# Tuning a minibinder against the edge strand of FeoA

An arginine on an exposed β-strand is the landmark of this site on FeoA, an Fe2+ transport system protein from Nonomuraea. A 93-residue minibinder was designed to pair with that strand. All structures here were modelled, and every verdict on binding is a prediction from the modelled interface, not a measurement.

Target: MRTVRHLTPPATVRLGRLLAGPERPRLLELGLLPGTVVRVLSRGATGGFVLAVGDTRIAIDDGTAAGLEVADA

Starting binder: NEEEVLEEVEELAEAALGELAELGLPARVRIEVEPDPKDGKVTFTIILTVKRGGKIEIYVVIFRLDPDDEEARKEFIELLREFLEDIIEEAKQ

Here is the predicted structure of the unmutated complex.
Amino acid sequence: MRTVRHLTPPATVRLGRLLAGPERPRLLELGLLPGTVVRVLSRGATGGFVLAVGDTRIAIDDGTAAGLEVADA
Amino acid sequence: NEEEVLEEVEELAEAALGELAELGLPARVRIEVEPDPKDGKVTFTIILTVKRGGKIEIYVVIFRLDPDDEEARKEFIELLREFLEDIIEEAKQ
């Protein structure tokens, strides 16, 4: 199963489902919905990812990125 | 611990707000801390709102960690520092 963690930025992908976890409600509120196209802008030195959706830029830890499935390649 | 991590986050946020203010960019920060009773991890959410040229720009960090894991704390703080530095550098352009 491919997730955001498997990507090499920069990449533009369509999200699949978001795996369960306490951060899921906030990610949905920020526009990281299943079916949404997001831009994966960079991966920091520590392994975190920076995403863009709409006018919002979001940095997440590596474990959270592992919970964001990527729809069909 | 959670309290020590929060203090580091607050220091970085205050420094970033000060730098943005020097650039004439009104900004606000909100810090949310949500412990997970099931496994003792904590989710930190930092929301930075910057008003620039009549637009509102929103920058968010969401990081979930064990606040007693020193390596995870260093990863979080470095990610936050990098993210804020990039925002400030872009603001100078």

Binder strand 3 made backbone hydrogen bonds to the target's Arg57, Ala59 and Asp61. The binder's sheet faced a target helix carrying Glu23, Arg26 and Leu30, while binder helix 2 reached the loop around target Thr46. Each round modified the best design so far, the incumbent. Residues below are the binder's unless marked as the target's.

## Helix 2 and the pairing strand

Round 1 combined Leu79Ile and Phe83Arg. Leu79 had rested on target Gly48, and Phe83 on target Val50, Arg57 and Ala59. Following these changes, the binder was predicted to bind far more weakly. Ile79 shifted to target Thr46, and Arg83 lost contact with target Arg57. A positive charge probably suited this greasy patch beside an arginine poorly, though neither change was tested alone.

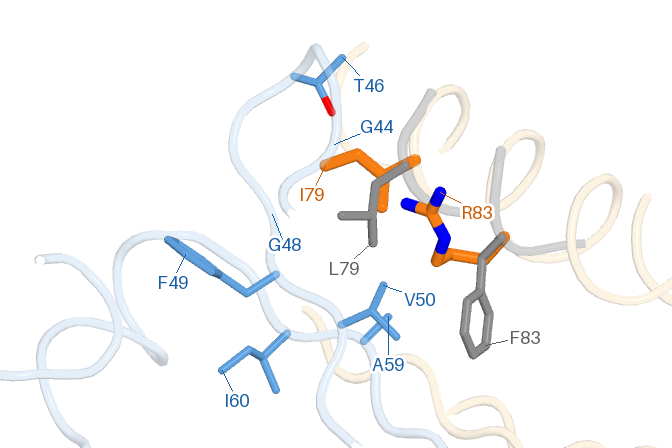
Phe83Arg and Leu79Ile near target Thr46, Val50 and Ala59, with old side chains gray, new ones orange and target residues blue. Dashes in these pictures mark polar contacts in a single prediction; the discussion ignores those that don't recur across predictions.

Round 2 tried Tyr59Glu and Val60Ile. Tyr59 had lain against target Arg57, and Val60 against target Leu30 and Ile58. The model suggested that affinity stayed about where it was. Glu59 formed a salt bridge with target Arg57 and Ile60 added target Thr56, but two hydrogen bonds to target Asp61 disappeared, perhaps cancelling the gains.

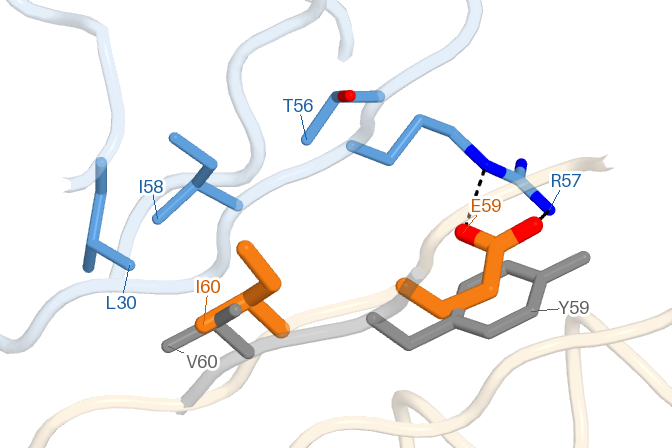
Val60Ile and Tyr59Glu with target Leu30, Thr56, Arg57 and Ile58.

Round 3 brought Ile62Leu and Phe63Asn, where Ile62 had touched target Glu23 and Leu27, and Phe63 target Asp61. This yielded a binder expected to grip about as firmly as the incumbent. Leu62 traded target Glu23 for Arg26 and kept its backbone bonds, while Asn63 still met target Asp61. The preserved strand pairing may explain the tolerance.

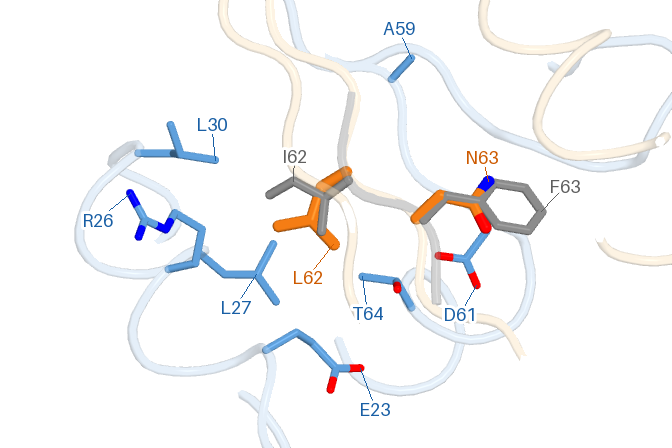
Ile62Leu and Phe63Asn with target Glu23, Arg26, Leu27 and Asp61.

Round 4 made one change, Glu75Lys, at a residue leaning on target Thr46. Afterwards, predicted binding was stronger, and this became the incumbent. Lys75 kept the contact and added a backbone hydrogen bond with that threonine, while Leu79 reached target Ala59. Helix 2 may have settled more snugly.

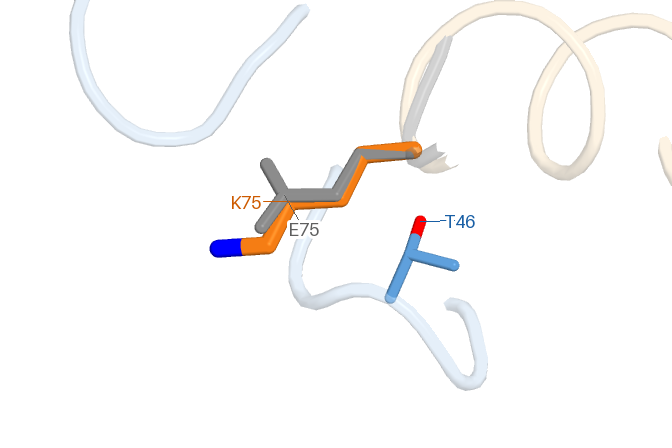
Glu75Lys beside target Thr46.

Round 5 paired Ile58Lys with Val60Ala. Ile58 had touched target Thr56, Val60 target Leu30 and Ile58, and both had bonded to the target's backbone. The model put affinity higher than before, so both were carried forward. The new residues kept those contacts and Ile62 gained target Leu30, although Lys75 lost its hydrogen bond. Alanine may have let the target helix sit closer, but the credit belongs to the pair.

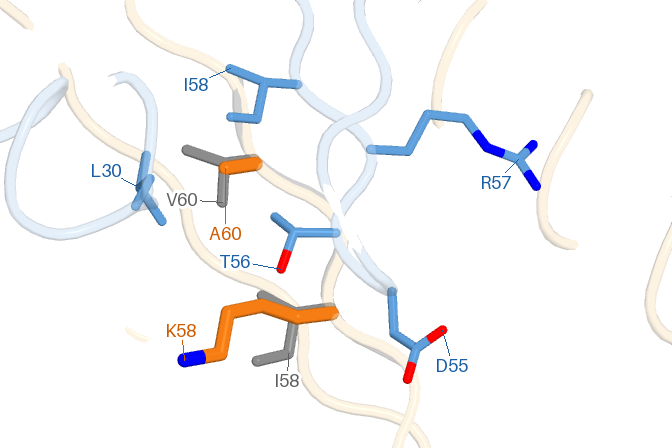
Val60Ala and Ile58Lys with target Leu30, Thr56, Arg57 and Ile58.

## The rims at target Pro22 and Thr46

Round 6 tested Asp36Val, at an aspartate that only grazed target Pro22. The resulting binder had about the same computed grip as the incumbent. Val36 settled against the proline, a natural nonpolar partner, but Ile62 lost target Leu30, possibly offsetting that.

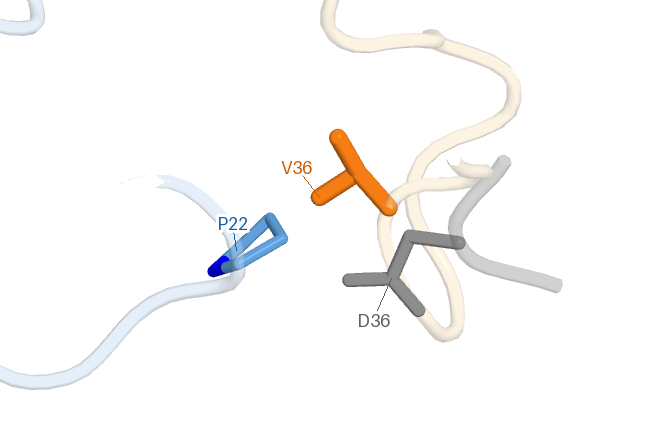
Asp36Val beside target Pro22.

Round 7 combined Glu34Arg and Phe63Gln. Glu34 had formed a salt bridge with target Arg26, and Phe63 had touched target Asp61. Following these changes, the binder was predicted to bind more weakly. Arg34 met target Pro22 and bridged to target Glu23, and Gln63 hydrogen-bonded to the backbone of target Ile60. However, Ile62 left target Leu27 and Leu30, and the new polar links perhaps could not repay that lost hydrophobic contact.

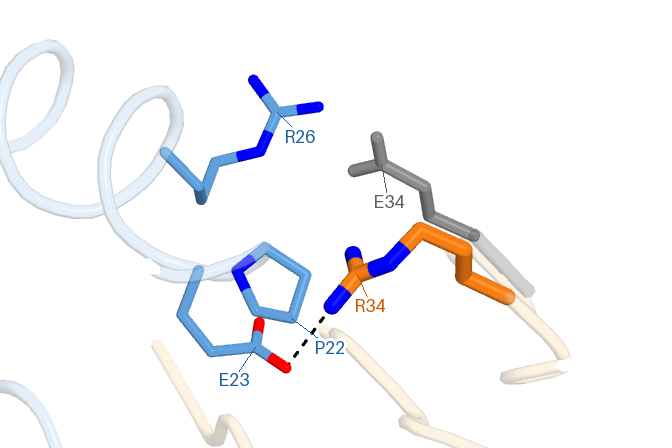
Glu34Arg with target Pro22, Glu23 and Arg26.

Round 8 introduced Leu79Gln, at a leucine lying over target Gly48. Modelled affinity remained roughly where it was. Gln79 kept that contact and hydrogen-bonded to target Thr46, while Ile62 lost its backbone bond to target Asp61. This spot apparently accepted a polar side chain too.

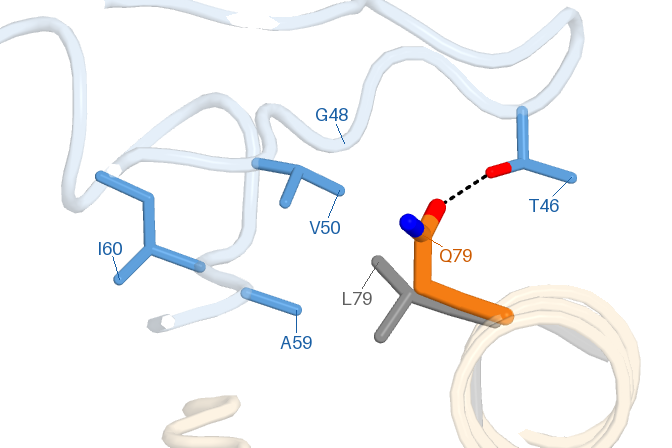
Leu79Gln with target Thr46, Gly48 and Ala59.

Round 9 tried Glu34Ile and Glu82Ser. Glu34 had been paired with target Arg26, whereas Glu82 had no steady partner. These yielded a binder predicted to grip more firmly, and it became the incumbent. Ile34 merely brushed target Pro22 and Ser82 made no lasting contact. Elsewhere, Asp36 met target Pro22 and Lys55 bridged to target Asp55, but several other contacts were lost. The contacts do not clearly explain the gain.

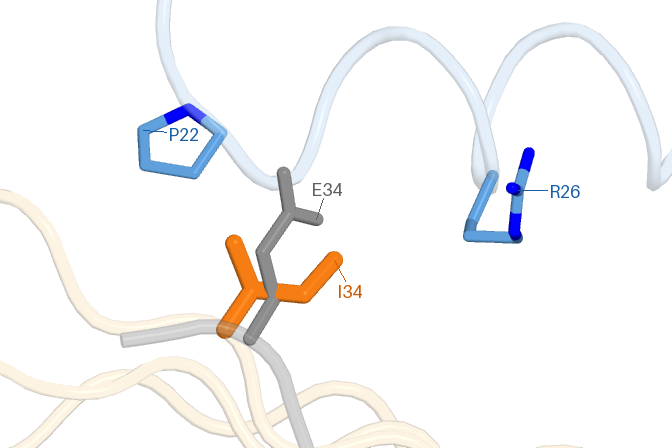
Glu34Ile near target Pro22 and Arg26.

## Around the target's two arginines

Round 10 made the change Tyr59Phe, at the ring lying along target Arg57. Afterwards, the binder was expected to bind about as strongly as before. Phe59 held the same contact, so the hydroxyl seemed dispensable.

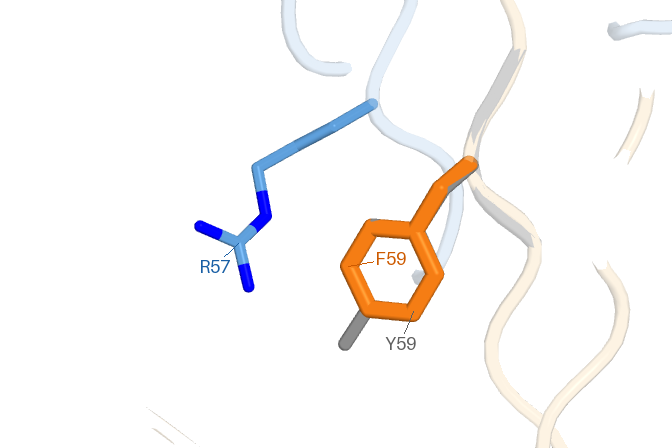
Tyr59Phe beside target Arg57.

Round 11 tested Arg30Asn. Arg30 had bridged to target Glu29 while sitting near the like charge of target Arg26. The model suggested that affinity was essentially unchanged. Asn30 had no steady partner, so an attraction and a repulsion probably vanished together.

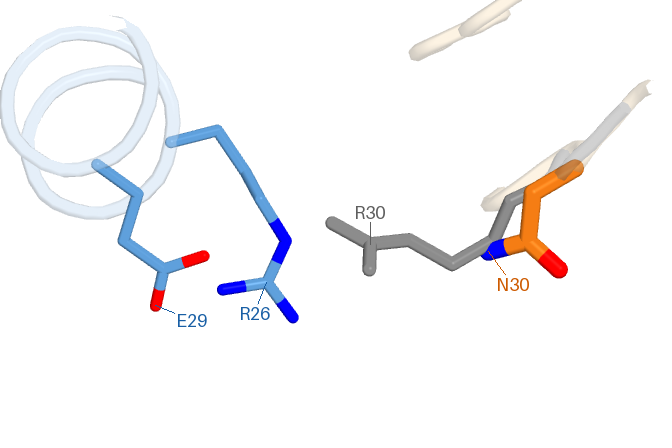
Arg30Asn with target Arg26 and Glu29.

Round 12 combined Arg64Gln and Phe83Lys. Arg64 had touched target Pro22 and made a backbone hydrogen bond to target Asp61, while Phe83 had covered target Arg57 and Ala59. The pair gave a far looser predicted grip than the incumbent's. Gln64 kept the bond but lost the proline, and Lys83 only skimmed target Val50. As in round 1, replacing the ring with a cation was the likely culprit, though again it was not isolated.

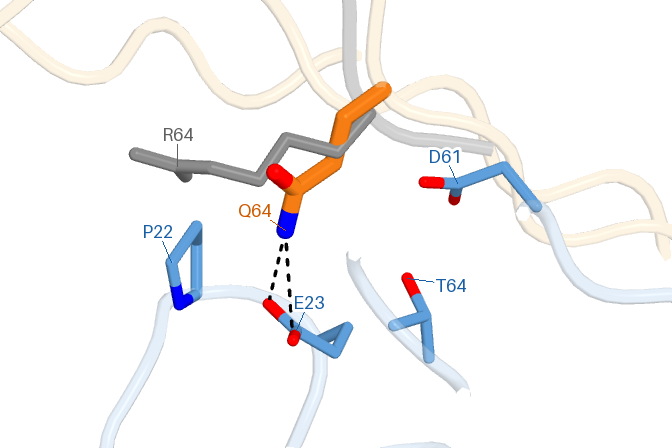
Arg64Gln with target Pro22, Glu23 and Asp61.

Round 13 brought Tyr59Gln and Val61Asp. Tyr59 had rested on target Arg57, and Val61 had lightly touched target Ala59. Following these changes, predicted binding was far weaker. The binder adopted a different pose, and neither new residue held a steady contact. Since position 59 had tolerated glutamate in round 2, a charge at 61, facing the target's nonpolar Ala59, is the likelier suspect.

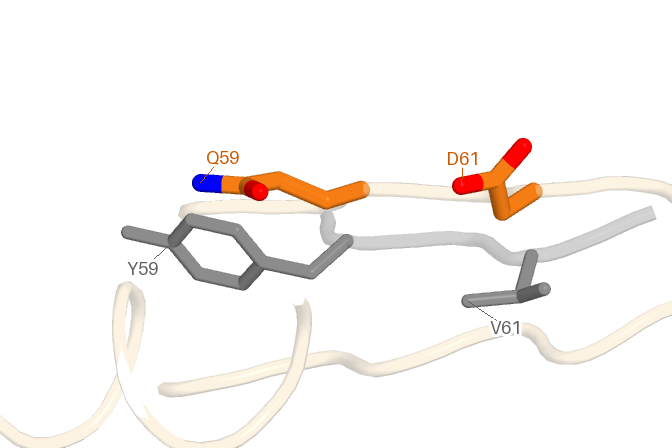
Tyr59Gln and Val61Asp, with the old binder laid onto the new pose and no target residue close enough to draw.

## The end of strand 3 and its neighbors

Round 14 paired Arg64Lys with Leu79Gln. Arg64 had contacted target Pro22 and Asp61, and Leu79 now sat on target Ala59. The model left affinity about where it was. Lys64 kept only its backbone bond, while Gln79 met target Gly44 and hydrogen-bonded to the backbone of target Ala45 and Thr46. Those loop bonds may have balanced the lost contacts.

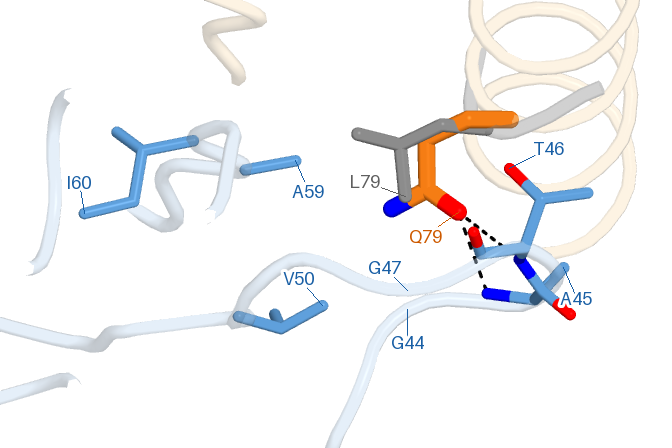
Leu79Gln with target Gly44, Ala45, Thr46 and Ala59.

Round 15 tried Phe63Asn and Arg64Lys. Both old residues had met target Asp61, and Arg64 also target Pro22. This yielded a binder computed to grip less firmly than the incumbent. The contacts with target Asp61 survived, but the proline contact went, as did the Lys55 bridge to target Asp55. Each change had appeared in a neutral pair, so small costs may have added up here.

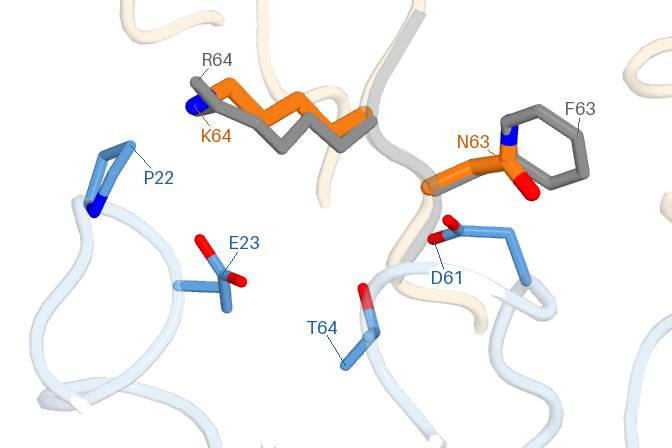
Arg64Lys and Phe63Asn with target Pro22, Glu23 and Asp61.

Round 16 combined Thr43Val and Tyr59Phe, whose old side chains had touched target Glu23 and Arg57 respectively. With these, the binder was predicted to bind about as strongly as before. Both contacts persisted, Val43 and Ile34 met target Pro22, and Arg64 bridged to target Glu23. Extra contact at this rim apparently added little.

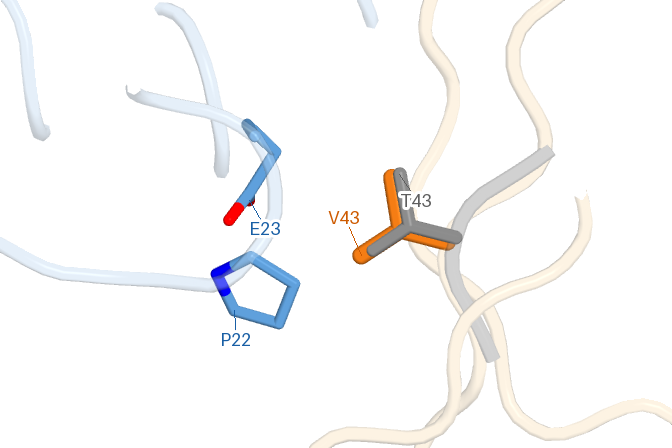
Thr43Val with target Pro22 and Glu23.

## The whole interface

The best design came from round 9 and carried Glu34Ile, Ile58Lys, Val60Ala, Glu75Lys and Glu82Ser. Its predicted binding was far better than the starting binder's, with a confidently modelled interface.

Final binder: NEEEVLEEVEELAEAALGELAELGLPARVRIEVIPDPKDGKVTFTIILTVKRGGKIEKYAVIFRLDPDDEEARKKFIELLRSFLEDIIEEAKQ

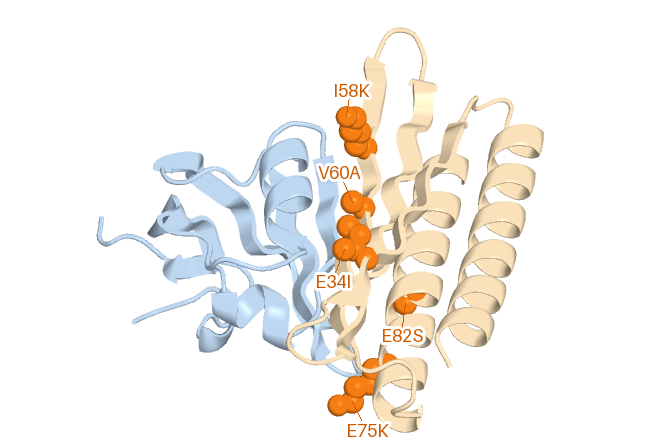
The final complex, with the target pale blue, the binder pale orange and side chains that differ from the start as orange spheres.

The predictions favor a binder whose positions 58, 60 and 62 pair backbone to backbone with the target strand from Asp55 to Asp61. Nonpolar side chains at 60 and 62 suit target Leu27, Leu30 and Ile58, with alanine at 60 favored alongside lysine at 58. They also favor keeping Phe83 over target Arg57 and Ala59, and lysine over glutamate at 75, although Lys75 had no steady contact in the final model. The best design retained salt bridges from Glu32, Lys55 and Glu90 to target Arg26, Asp55 and Arg57, respectively.

Positions 30, 36 and 79 looked forgiving, and tyrosine or phenylalanine served at 59. On evidence from paired changes, the predictions argue against a cation at 83, aspartate at 61, replacing Phe63 and Arg64 together, and new polar links that cost Ile62 its hold on the target's leucines.